Scientist: The starting design is an antibody Fv against a bacterial acyl dehydratase.

The target sequence is: MPVEKPKYYFEDFQAGDRFVSPRRTIGVADISLFAGLSGDYNPIHTDAVFAEESSFGQRIAHGVLGLSVLTGLMTRTGVFEAGTIALLGIEEWRFKAPVFDGDTVHVVIDIEETRLASDGQRGILKRRVSLVNQRGEVCQTGVLPLLMKCRPGAEV

The starting Fv is: VH: EVQLVQSGAEVKKPGSSVKVSCKASGGTISTYYISWVRQAPGQGLEWMGGIIPIFDNINYAQKFQGRVTITADESTSTAYMELSSLRSEDTAVYYCARSTLRPSKKNSNSWGQGTLVTVSS VL: NFMLTQPHSVSESPGKTVTISCTRSSGNIGLYGVYWYQQRPGSAPTTVIYRNTNRPSGVPDRFSGSIDSSSNSASLTISGLKTEDEADYYCQSYDGPDRTVVFGGGTKLTVL

Structure prediction before any mutation:
């Protein structure tokens, strides 16, 4: 019997739904690669001696690397991939703590609101998200609204 | 070297409030963890709360939730702790401390000199 | 919520070694980290160990910290005791989501 992977569409979500992603460690290799990709070589990310002497005390990930890893971890929940059309924005984003080199993070996702578009073929999930480290600290939080397909063959 | 200089001793009546200041001389508070800890006479250390000013990340001990307010003025490098509805058991020395967000060998914690608050009728 | 339990007092002779324990009631002590503070009478505390085993600059290497995951405890060990080591010693740890910080009850070290 072949293994079937469930597919989720806009209608499968409702306000109050909660999902928790797998964990991922962010190491020096990830930070170095992101520095190269972005061109952001600020020594707080790339210079261990400078970072140890700083108020942070250790190298930290770029804020936007944390956001980037968060979006990947959301994909790894398996519930958004079939219906995803587009991320519509990054809203109410707050950095609450640094992500240090070597931290392990995961994402908590709360569906705050769902709204069907006027065409009846797509919907918007208002996803309130938090990036959480291995100590349970919220490092980043905000809203990532997702434009999502309705189930094929669904009526208006 | 950073010095944390706290406001002077205070004598308060029950039911009133006290606001203790903590100024970082020769440094900043914006990107540091600023913690408030008290010590009643003959007793141990008790954490009240802390703040990371640049992130506006403020946490209070459950025991003090609703009575304590911790703020920071980054322009003057000064943190504040206000404790309301004072009782006699709030008589203590109140300390502020500044630490890096992840302590290291070169960046040791700094403690203020302490502020004695006496609550008596 | 969690507690850190320390012995009320310990004593030992100059030149000897003393160990002060700190047991965490819940949550993995190795995950959250342990800090150790020394407080002499009339003075503010000073850090002698940070993040389990590390010494700040200026702290003698006769001070050492360790973690025992099986008993969910930390230890401060002071070797080659000197009379100047006579002080109160506090352990401290925290809980992640709210950054709740807890101190142990303190241990009075007497050097006889």
């Amino acid at each position: 019997m072949p293994v079937e992977k469930p597919k989720y569409y806009f209608e499968d979500f409702q306000a109050g739904d909660r999902f928790v992603s797998p964990r991922r460690t962010i190491g020096v290799a990830d930070i170095s690669l992101f520095a190269g990709l972005s061109g952001d070589y600020n020594p707080i990310h790339t210079d261990a001696v400078f970072a140890e002497e700083s108020s942070f005390g250790q190298r930290i990930a770029h804020g936007v690397l944390g956001l980037s890893v968060l979006t990947g971890l959301m994909t790894r929940t398996g519930v958004f991939e079939a219906g995803t059309i587009a991320l519509l924005g990054i809203e109410e984003w707050r950095f609450k703590a640094p992500v240090f080199d070597g931290d392990t993070v995961h994402v908590v996702i709360d569906i705050e609101e769902t709204r069907l578009a006027s065409d009846g073929q797509r919907g918007i999930l208002k996803r309130r998200v938090s990036l959480v480290n291995q100590r349970g600290e919220v490092c980043q939080t905000g809203v990532l609204p997702l434009l999502m397909k309705c189930r094929p063959g669904a009526e208006v | 070297e950073v010095q944390l200089v706290q406001s002077g001793a205070e004598v308060k009546k029950p039911g009133s409030s006290v606001k203790v200041s903590c100024k970082a001389s020769g440094g900043t508070i914006s990107t540091y963890y600023i913690s408030w800890v008290r010590q009643a006479p003959g007793q141990g250390l008790e954490w009240m709360g802390g703040i990371i000013p640049i992130f506006d990340n403020i946490n209070y001990a459950q025991k003090f939730q609703g009575r304590v307010t911790i703020t920071a003025d980054e322009s003057t490098s000064t943190a504040y702790m206000e404790l309301s509805s004072l009782r006699s058991e709030d008589t203590a020395v109140y300390y502020c401390a500044r630490s890096t967000l992840r302590p290291s060998k070169k960046n040791s914690n700094s403690w203020g000199q302490g502020t004695l608050v006496t609550v008596s009728s | 919520n969690f507690m850190l339990t320390q012995p009320h007092s310990v004593s030992e002779s100059p030149g000897k070694t003393v160990t002060i324990s700190c047991t965490r009631s819940s949550g993995n002590i190795g995950l959250y980290g342990v800090y150790w503070y020394q407080q002499r009478p009339g003075s503010a505390p000073t850090t002698v160990i940070y993040r389990n085993t590390n010494r700040p600059s200026g702290v003698p290497d006769r001070f050492s910290g360790s973690i025992d995951s099986s008993s969910n405890s930390a230890s401060l060990t002071i070797s080659g005791l000197k009379t100047e080591d006579e002080a109160d010693y506090y352990c401290q740890s925290y809980d992640g989501p709210d950054r709740t910080v807890v101190f142990g009850g303190g241990t009075k070290l007497t050097v006889l």

How does it sit?

Colleague: The structures and binding effects alike are a prediction model's informed guesses, not measurements. HC and LC mark the antibody's heavy and light chains, numbered sequentially rather than by an antibody scheme.

The Fv sits mostly on loops. CDR-H3 runs along target Glu52 to Gln58, with CDR-H1 beside target Ser55. In CDR-H2, HC Phe55 lies against target Phe95 to Pro98. The light chain covers target Gln134 to Glu137.

Scientist: For binding, is HC T31L/R102Q with LC Y32I a predicted upgrade or downgrade?

Colleague: A large downgrade, so the starting design remains our reference, the best so far. In it, HC Thr31 hydrogen-bonds to target Ser55, HC Arg102 bonds to target Phe56 and Gln58, and LC Tyr32 rests against target Arg135. The variant cannot be placed reliably, so I can't describe new contacts or blame one swap.

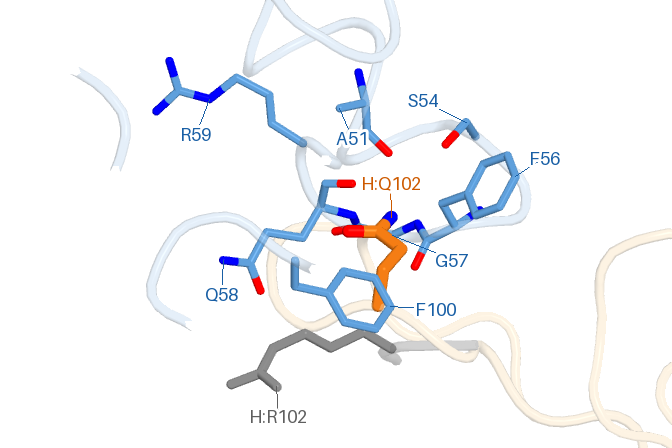
HC R102Q, overlaid on the earlier pose, with the old side chain gray, the new one orange and target residues, including Phe56, Gln58 and Phe100, blue. Throughout, dashed lines are the polar contacts of just the one model drawn; the text goes by what most predictions agree on, which may be fewer bonds.

Scientist: Is HC P103G predicted to bind less well than the reference?

Colleague: No, about as well, and the reference stays. The CDR-H3 proline has no steady contact, and glycine only grazes target Gly57. LC Leu31 gains contact with target Arg135, while HC Asp56 and HC Arg102 lose hydrogen bonds, apparently at little net cost.

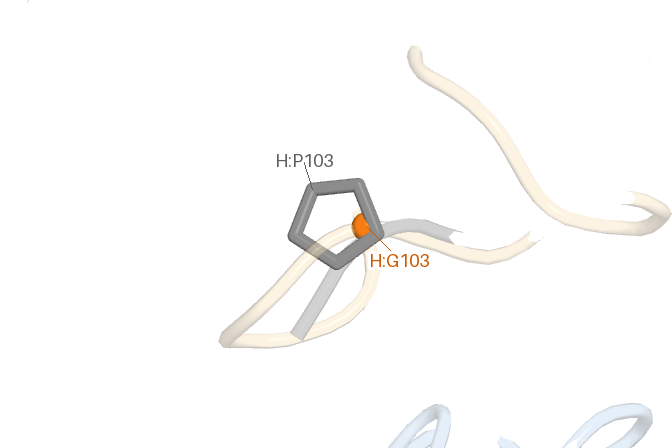
HC P103G, with no target residue near enough to draw.

Scientist: Before I order HC R102P/P103G with LC P97L, is it expected to hurt binding?

Colleague: No, it is predicted to help, and it becomes the reference. HC Pro102 gives up the arginine's hydrogen bonds and rests against target Glu137, while the HC Gly103 backbone bonds to target Gln58. In CDR-L3, LC Leu97 keeps the contact with target Gly136 and adds a backbone hydrogen bond, plausibly because it has the amide hydrogen that proline lacks.

Removing HC Arg102 may also relieve repulsion from target Arg135. Neighbouring contacts shift too, with HC Ser104 now bonding to the target Phe56 backbone, and no single swap can take the credit.

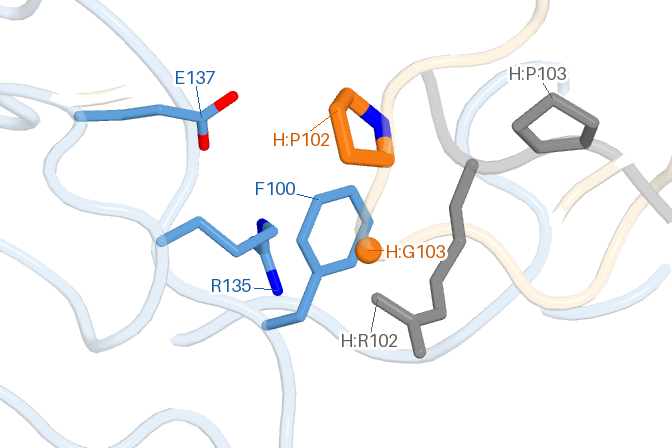
HC R102P/P103G near target Phe100, Arg135 and Glu137, with the old binder overlaid on the new pose.

Scientist: Would you expect LC R99Y to loosen the hold?

Colleague: No, it tightens the predicted hold and is carried forward. LC Arg99 pairs with target Glu137 in the starting design but has no steady contact in the current reference. Tyrosine lies against target Ala97 and Glu137, suggesting that a broad ring fits here better than a flexible charged chain. Backbone hydrogen bonds also appear between HC Lys105 and target Phe56, and between LC Gly96 and target Glu137.

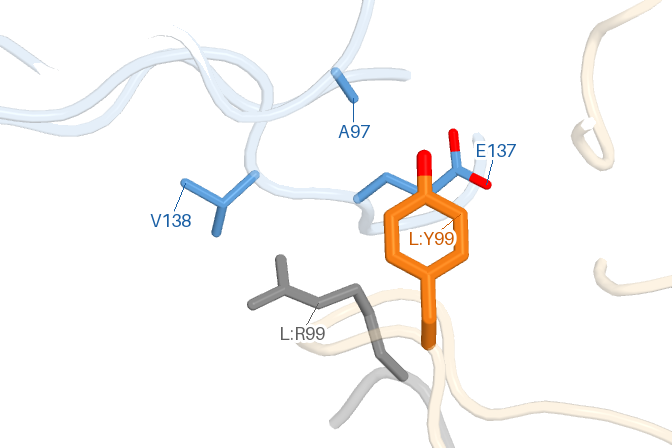
LC R99Y with target Ala97, Glu137 and Val138.

Scientist: Relative to the reference, is HC N57S/G103N/S108I modelled as tighter or looser?

Colleague: Far looser, so it is dropped. In the reference, HC Asn57 bonds to the target Lys96 backbone, HC Gly103 bonds to target Gln58, and HC Ser108 has no steady contact. Serine might be too short to replace asparagine, or the loop might need glycine's flexibility, but the variant's placement is too uncertain to tell.

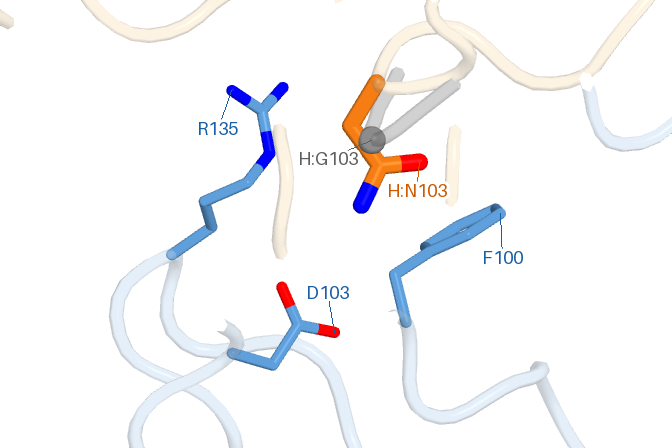
HC G103N with target Phe100, Asp103 and Arg135.

Scientist: Could you check whether HC P102F/S104A with LC Y99R makes a stronger predicted partner?

Colleague: No, a weaker one, and the reference stands. HC Phe102 only brushes target Glu137, much as proline does. HC Ala104 still touches target Phe56 and Phe100 but lacks the hydroxyl that bonds to the backbone of target Ser55 and Phe56. LC Arg99 trades the ring's packing for a salt bridge with target Glu137. Either loss could matter, and the second agrees with the earlier gain from tyrosine.

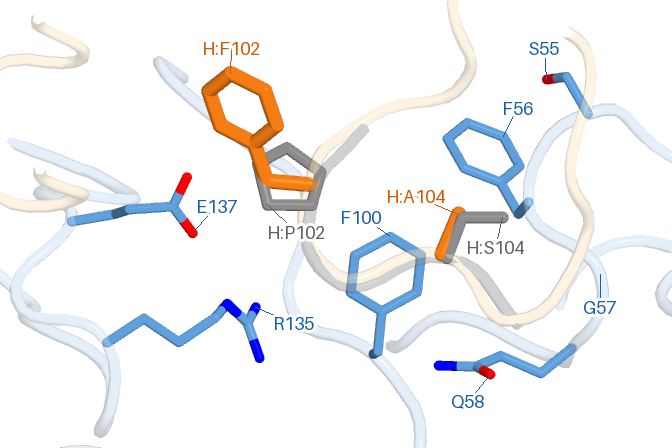
HC P102F/S104A with target Ser55, Phe56, Phe100 and Glu137.

Scientist: Is HC L101F an upgrade or a downgrade in predicted binding?

Colleague: A downgrade, so leucine stays. It touches target Pro98 and Phe100, and phenylalanine keeps both while adding target Phe56. However, HC Lys105 loses its backbone bond to that same Phe56 and its contact with target Gly57. I infer that the ring gains its packing at the expense of how the rest of CDR-H3 sits.

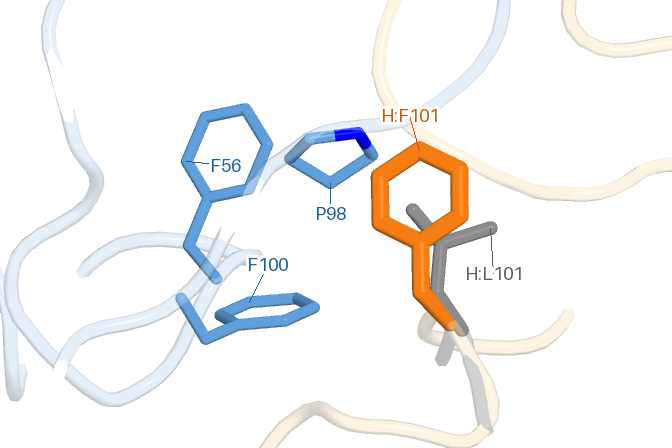
HC L101F with target Phe56, Pro98 and Phe100.

Scientist: Does HC F55D/L101I with LC Y32K bind less well in the predictions?

Colleague: Yes, far less well, and it is set aside. No trustworthy pose emerges, so I can reason only from the old contacts. Aspartate puts a charge where HC Phe55 covers target Phe95 to Pro98, isoleucine changes the branching beside target Pro98, and lysine may bring a positive charge near target Arg135. Any of these could contribute.

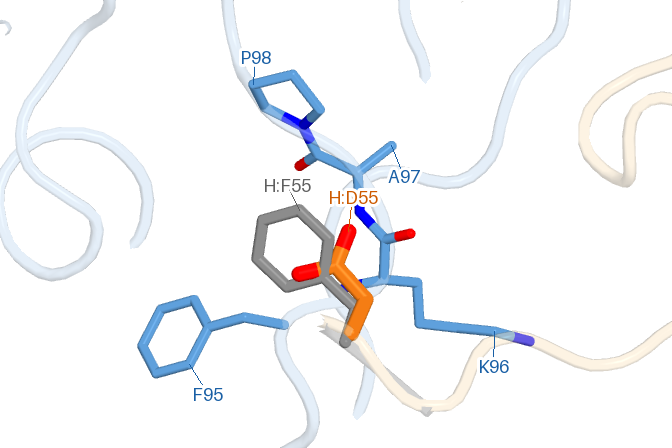
HC F55D, overlaid on the earlier pose, with target Phe95, Lys96, Ala97 and Pro98.

Scientist: Before LC G30E/Y32N/L97Y goes on the order sheet, should I expect binding to suffer?

Colleague: No, predicted binding improves, and this becomes the reference. In CDR-L1, LC Asn32 replaces tyrosine's packing against target Arg135 with a hydrogen bond to its backbone, a job that suits a short amide. LC Tyr97 keeps the backbone bond to target Gly136 and reaches the nonpolar target Val138. LC Glu30, like the glycine before it, makes no steady contact. The new contacts may outweigh a lost bond between LC Gly96 and target Glu137, though the round doesn't separate the swaps.

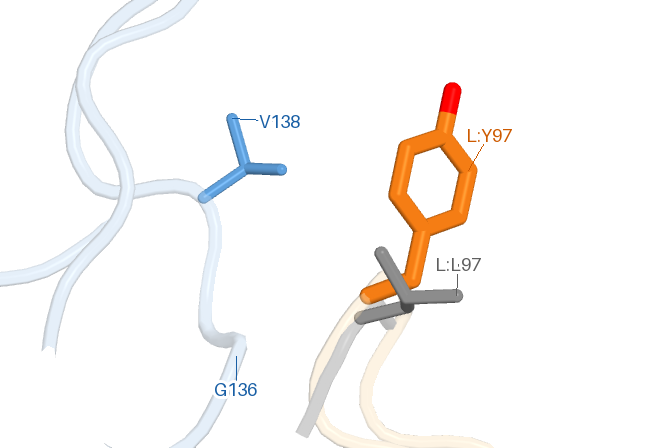
LC L97Y with target Gly136 and Val138.

Scientist: Would you expect HC L101V with LC G96M/Y97F to loosen the hold?

Colleague: Yes, the modelled hold loosens greatly, so none is kept. HC Val101 retains target Pro98 and adds target Phe56, while LC Phe97 makes the same contacts as tyrosine. LC Met96 presses against target Arg135 to Glu137, which glycine only skims. Meanwhile HC Lys105, LC Asn32 and LC Tyr94 all lose hydrogen bonds. Bulk in place of LC Gly96 may displace its neighbours, but that swap isn't isolated.

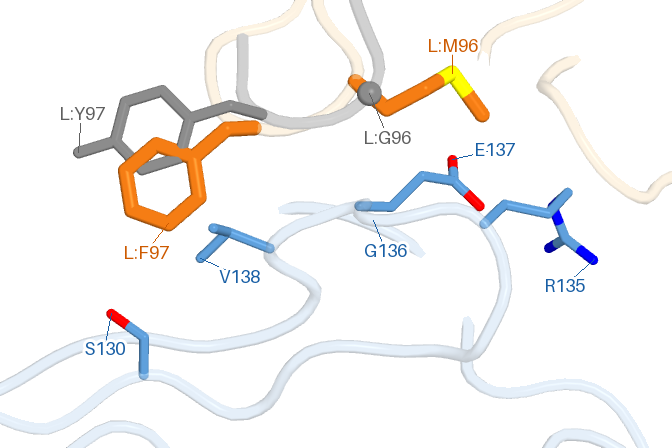
LC G96M/Y97F with target Arg135, Gly136, Glu137 and Val138.

Scientist: Is HC G103D computed to be tighter or looser than the reference?

Colleague: Far looser, so glycine stays. Aspartate keeps the backbone bond to target Gln58 and adds a hydrogen bond to target Gln134 and a salt bridge with target Arg135. But it also approaches the target's own Asp103, a like charge, and HC Ser104 and HC Lys105 lose bonds to the backbone of target Ser55 and Phe56. Repulsion and a disturbed loop probably cost more than the salt bridge returns.

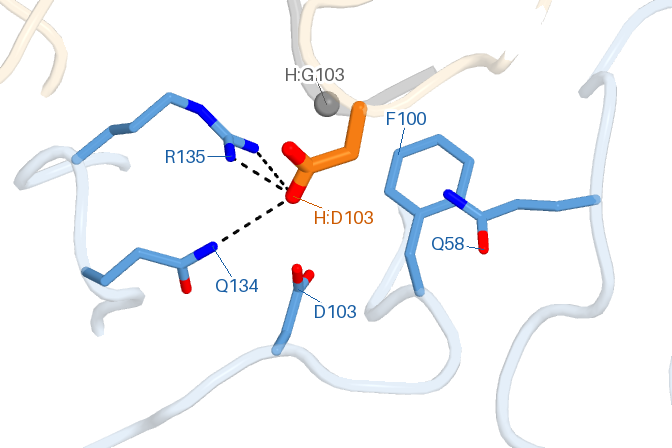
HC G103D with target Gln58, Phe100, Asp103, Gln134 and Arg135.

Scientist: Could you check whether HC P102D/G103V with LC G96L is expected to give a stronger partner?

Colleague: No, a much weaker predicted partner, leaving the reference unchanged. HC Asp102 engages target Gln58 and Phe100, where proline only skims target Arg135 and Glu137. HC Val103 meets target Arg135 but lacks glycine's bond to target Gln58, and LC Leu96 leans on target Glu137. HC Ser104 loses both bonds to the target backbone. Again, replacing glycines coincides with lost hydrogen bonds, though the three swaps' effects can't be separated.

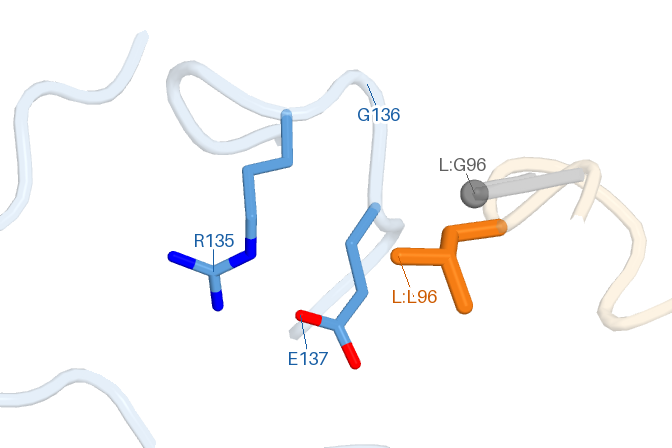
LC G96L with target Arg135, Gly136 and Glu137.

Scientist: Is LC L31D a predicted upgrade or downgrade?

Colleague: Neither; it is a sideways move and isn't adopted. Leucine only grazes target Gln134 and Arg135, and aspartate grazes just the arginine. The opposite charges form no salt bridge, perhaps because this CDR-L1 position is too peripheral.

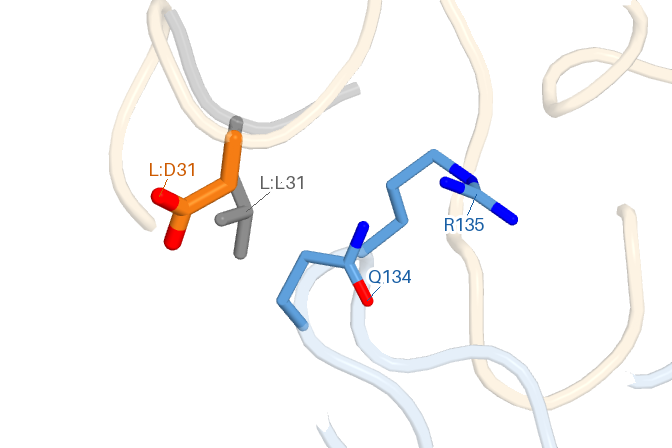
LC L31D with target Gln134 and Arg135.

Scientist: Is LC L31Y expected to bind less well than the reference?

Colleague: No, about as well, and leucine remains. Tyrosine brushes the same two target residues as leucine. With aliphatic, acidic and aromatic side chains faring alike, this position seems to contribute little.

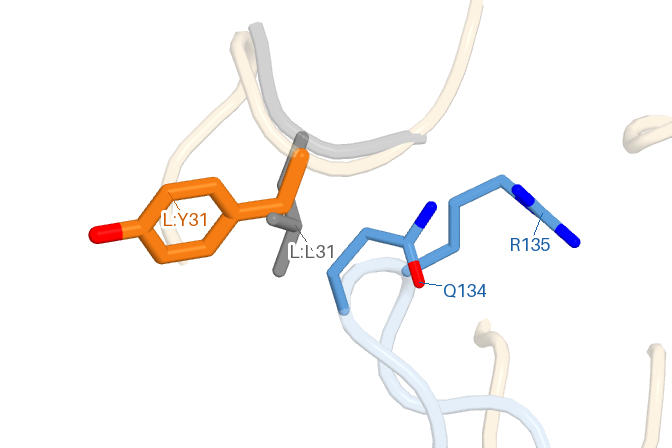
LC L31Y with target Gln134 and Arg135.

Scientist: Before I order HC T31V/S104K with LC Y97H, is it predicted to hurt?

Colleague: Yes, modelled binding suffers, so the reference holds. HC Val31 touches target Ser55 and Phe56 but cannot make threonine's hydrogen bond. HC Lys104 keeps serine's bond to the target Ser55 backbone but not to target Phe56, and LC His97 loses tyrosine's contact with target Val138. HC Gly103 and HC Lys105 also lose backbone bonds. Gains elsewhere, including a salt bridge from HC Lys106 to target Glu52, apparently don't compensate.

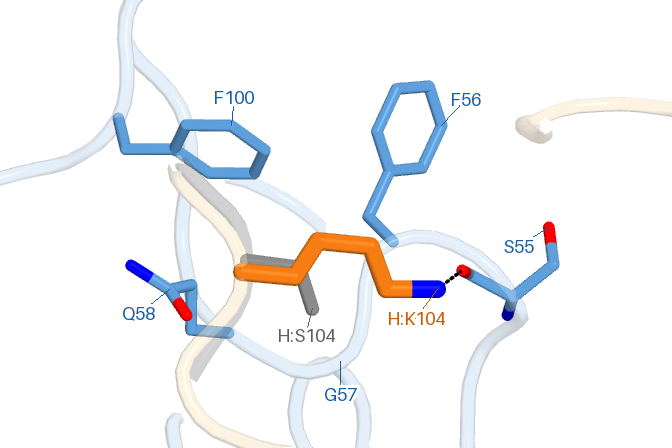
HC S104K with target Ser55, Phe56, Gly57, Gln58 and Phe100.

Scientist: Which design is best overall?

Colleague: The one carrying HC R102P/P103G and LC G30E/Y32N/P97Y/R99Y. It is predicted to bind far better than the start, with a confidently modelled interface.

Its sequence is: VH: EVQLVQSGAEVKKPGSSVKVSCKASGGTISTYYISWVRQAPGQGLEWMGGIIPIFDNINYAQKFQGRVTITADESTSTAYMELSSLRSEDTAVYYCARSTLPGSKKNSNSWGQGTLVTVSS VL: NFMLTQPHSVSESPGKTVTISCTRSSGNIELNGVYWYQQRPGSAPTTVIYRNTNRPSGVPDRFSGSIDSSSNSASLTISGLKTEDEADYYCQSYDGYDYTVVFGGGTKLTVL

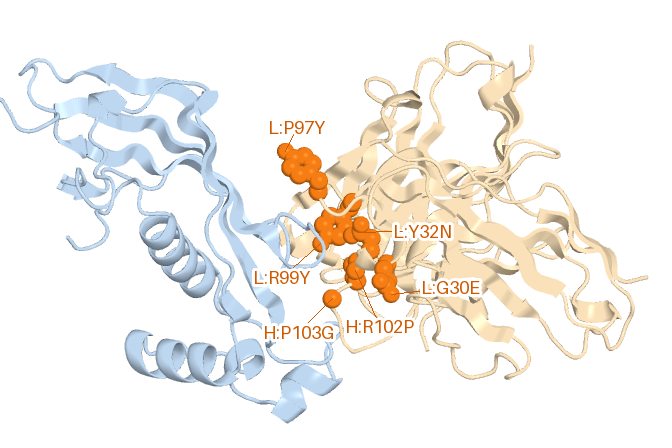
The final complex, with the target pale blue, the binder pale orange and side chains that differ from the start as orange spheres.

Scientist: So what does this target want from a binder?

Colleague: The predictions favor hydrogen bonds to its loop backbones, supported by well-placed rings. HC Gly103, Ser104, Lys105 and Lys106 follow target Glu53 to Gln58, with glycine and a small hydroxyl side chain apparently suiting that fit. HC Leu101 is preferred to phenylalanine at target Pro98. HC Phe55 and Asn57 supply a ring and an amide around target Lys96, and HC Thr31 a hydroxyl for target Ser55, though none of these three is varied alone.

On the light chain, the clearest preference is LC Tyr99 over arginine, against target Ala97 and Glu137. The favored design also has LC Asn32 bonding to the target Arg135 backbone, LC Tyr94 bonding to target Glu137, and LC Tyr97 spanning target Gly136 and Val138.

The predictions argue against aspartate in place of HC Gly103 and, less directly, against bulk there or at LC Gly96. Above all, they discourage gaining a salt bridge or extra packing at the cost of CDR-H3's hydrogen bonds in this arrangement.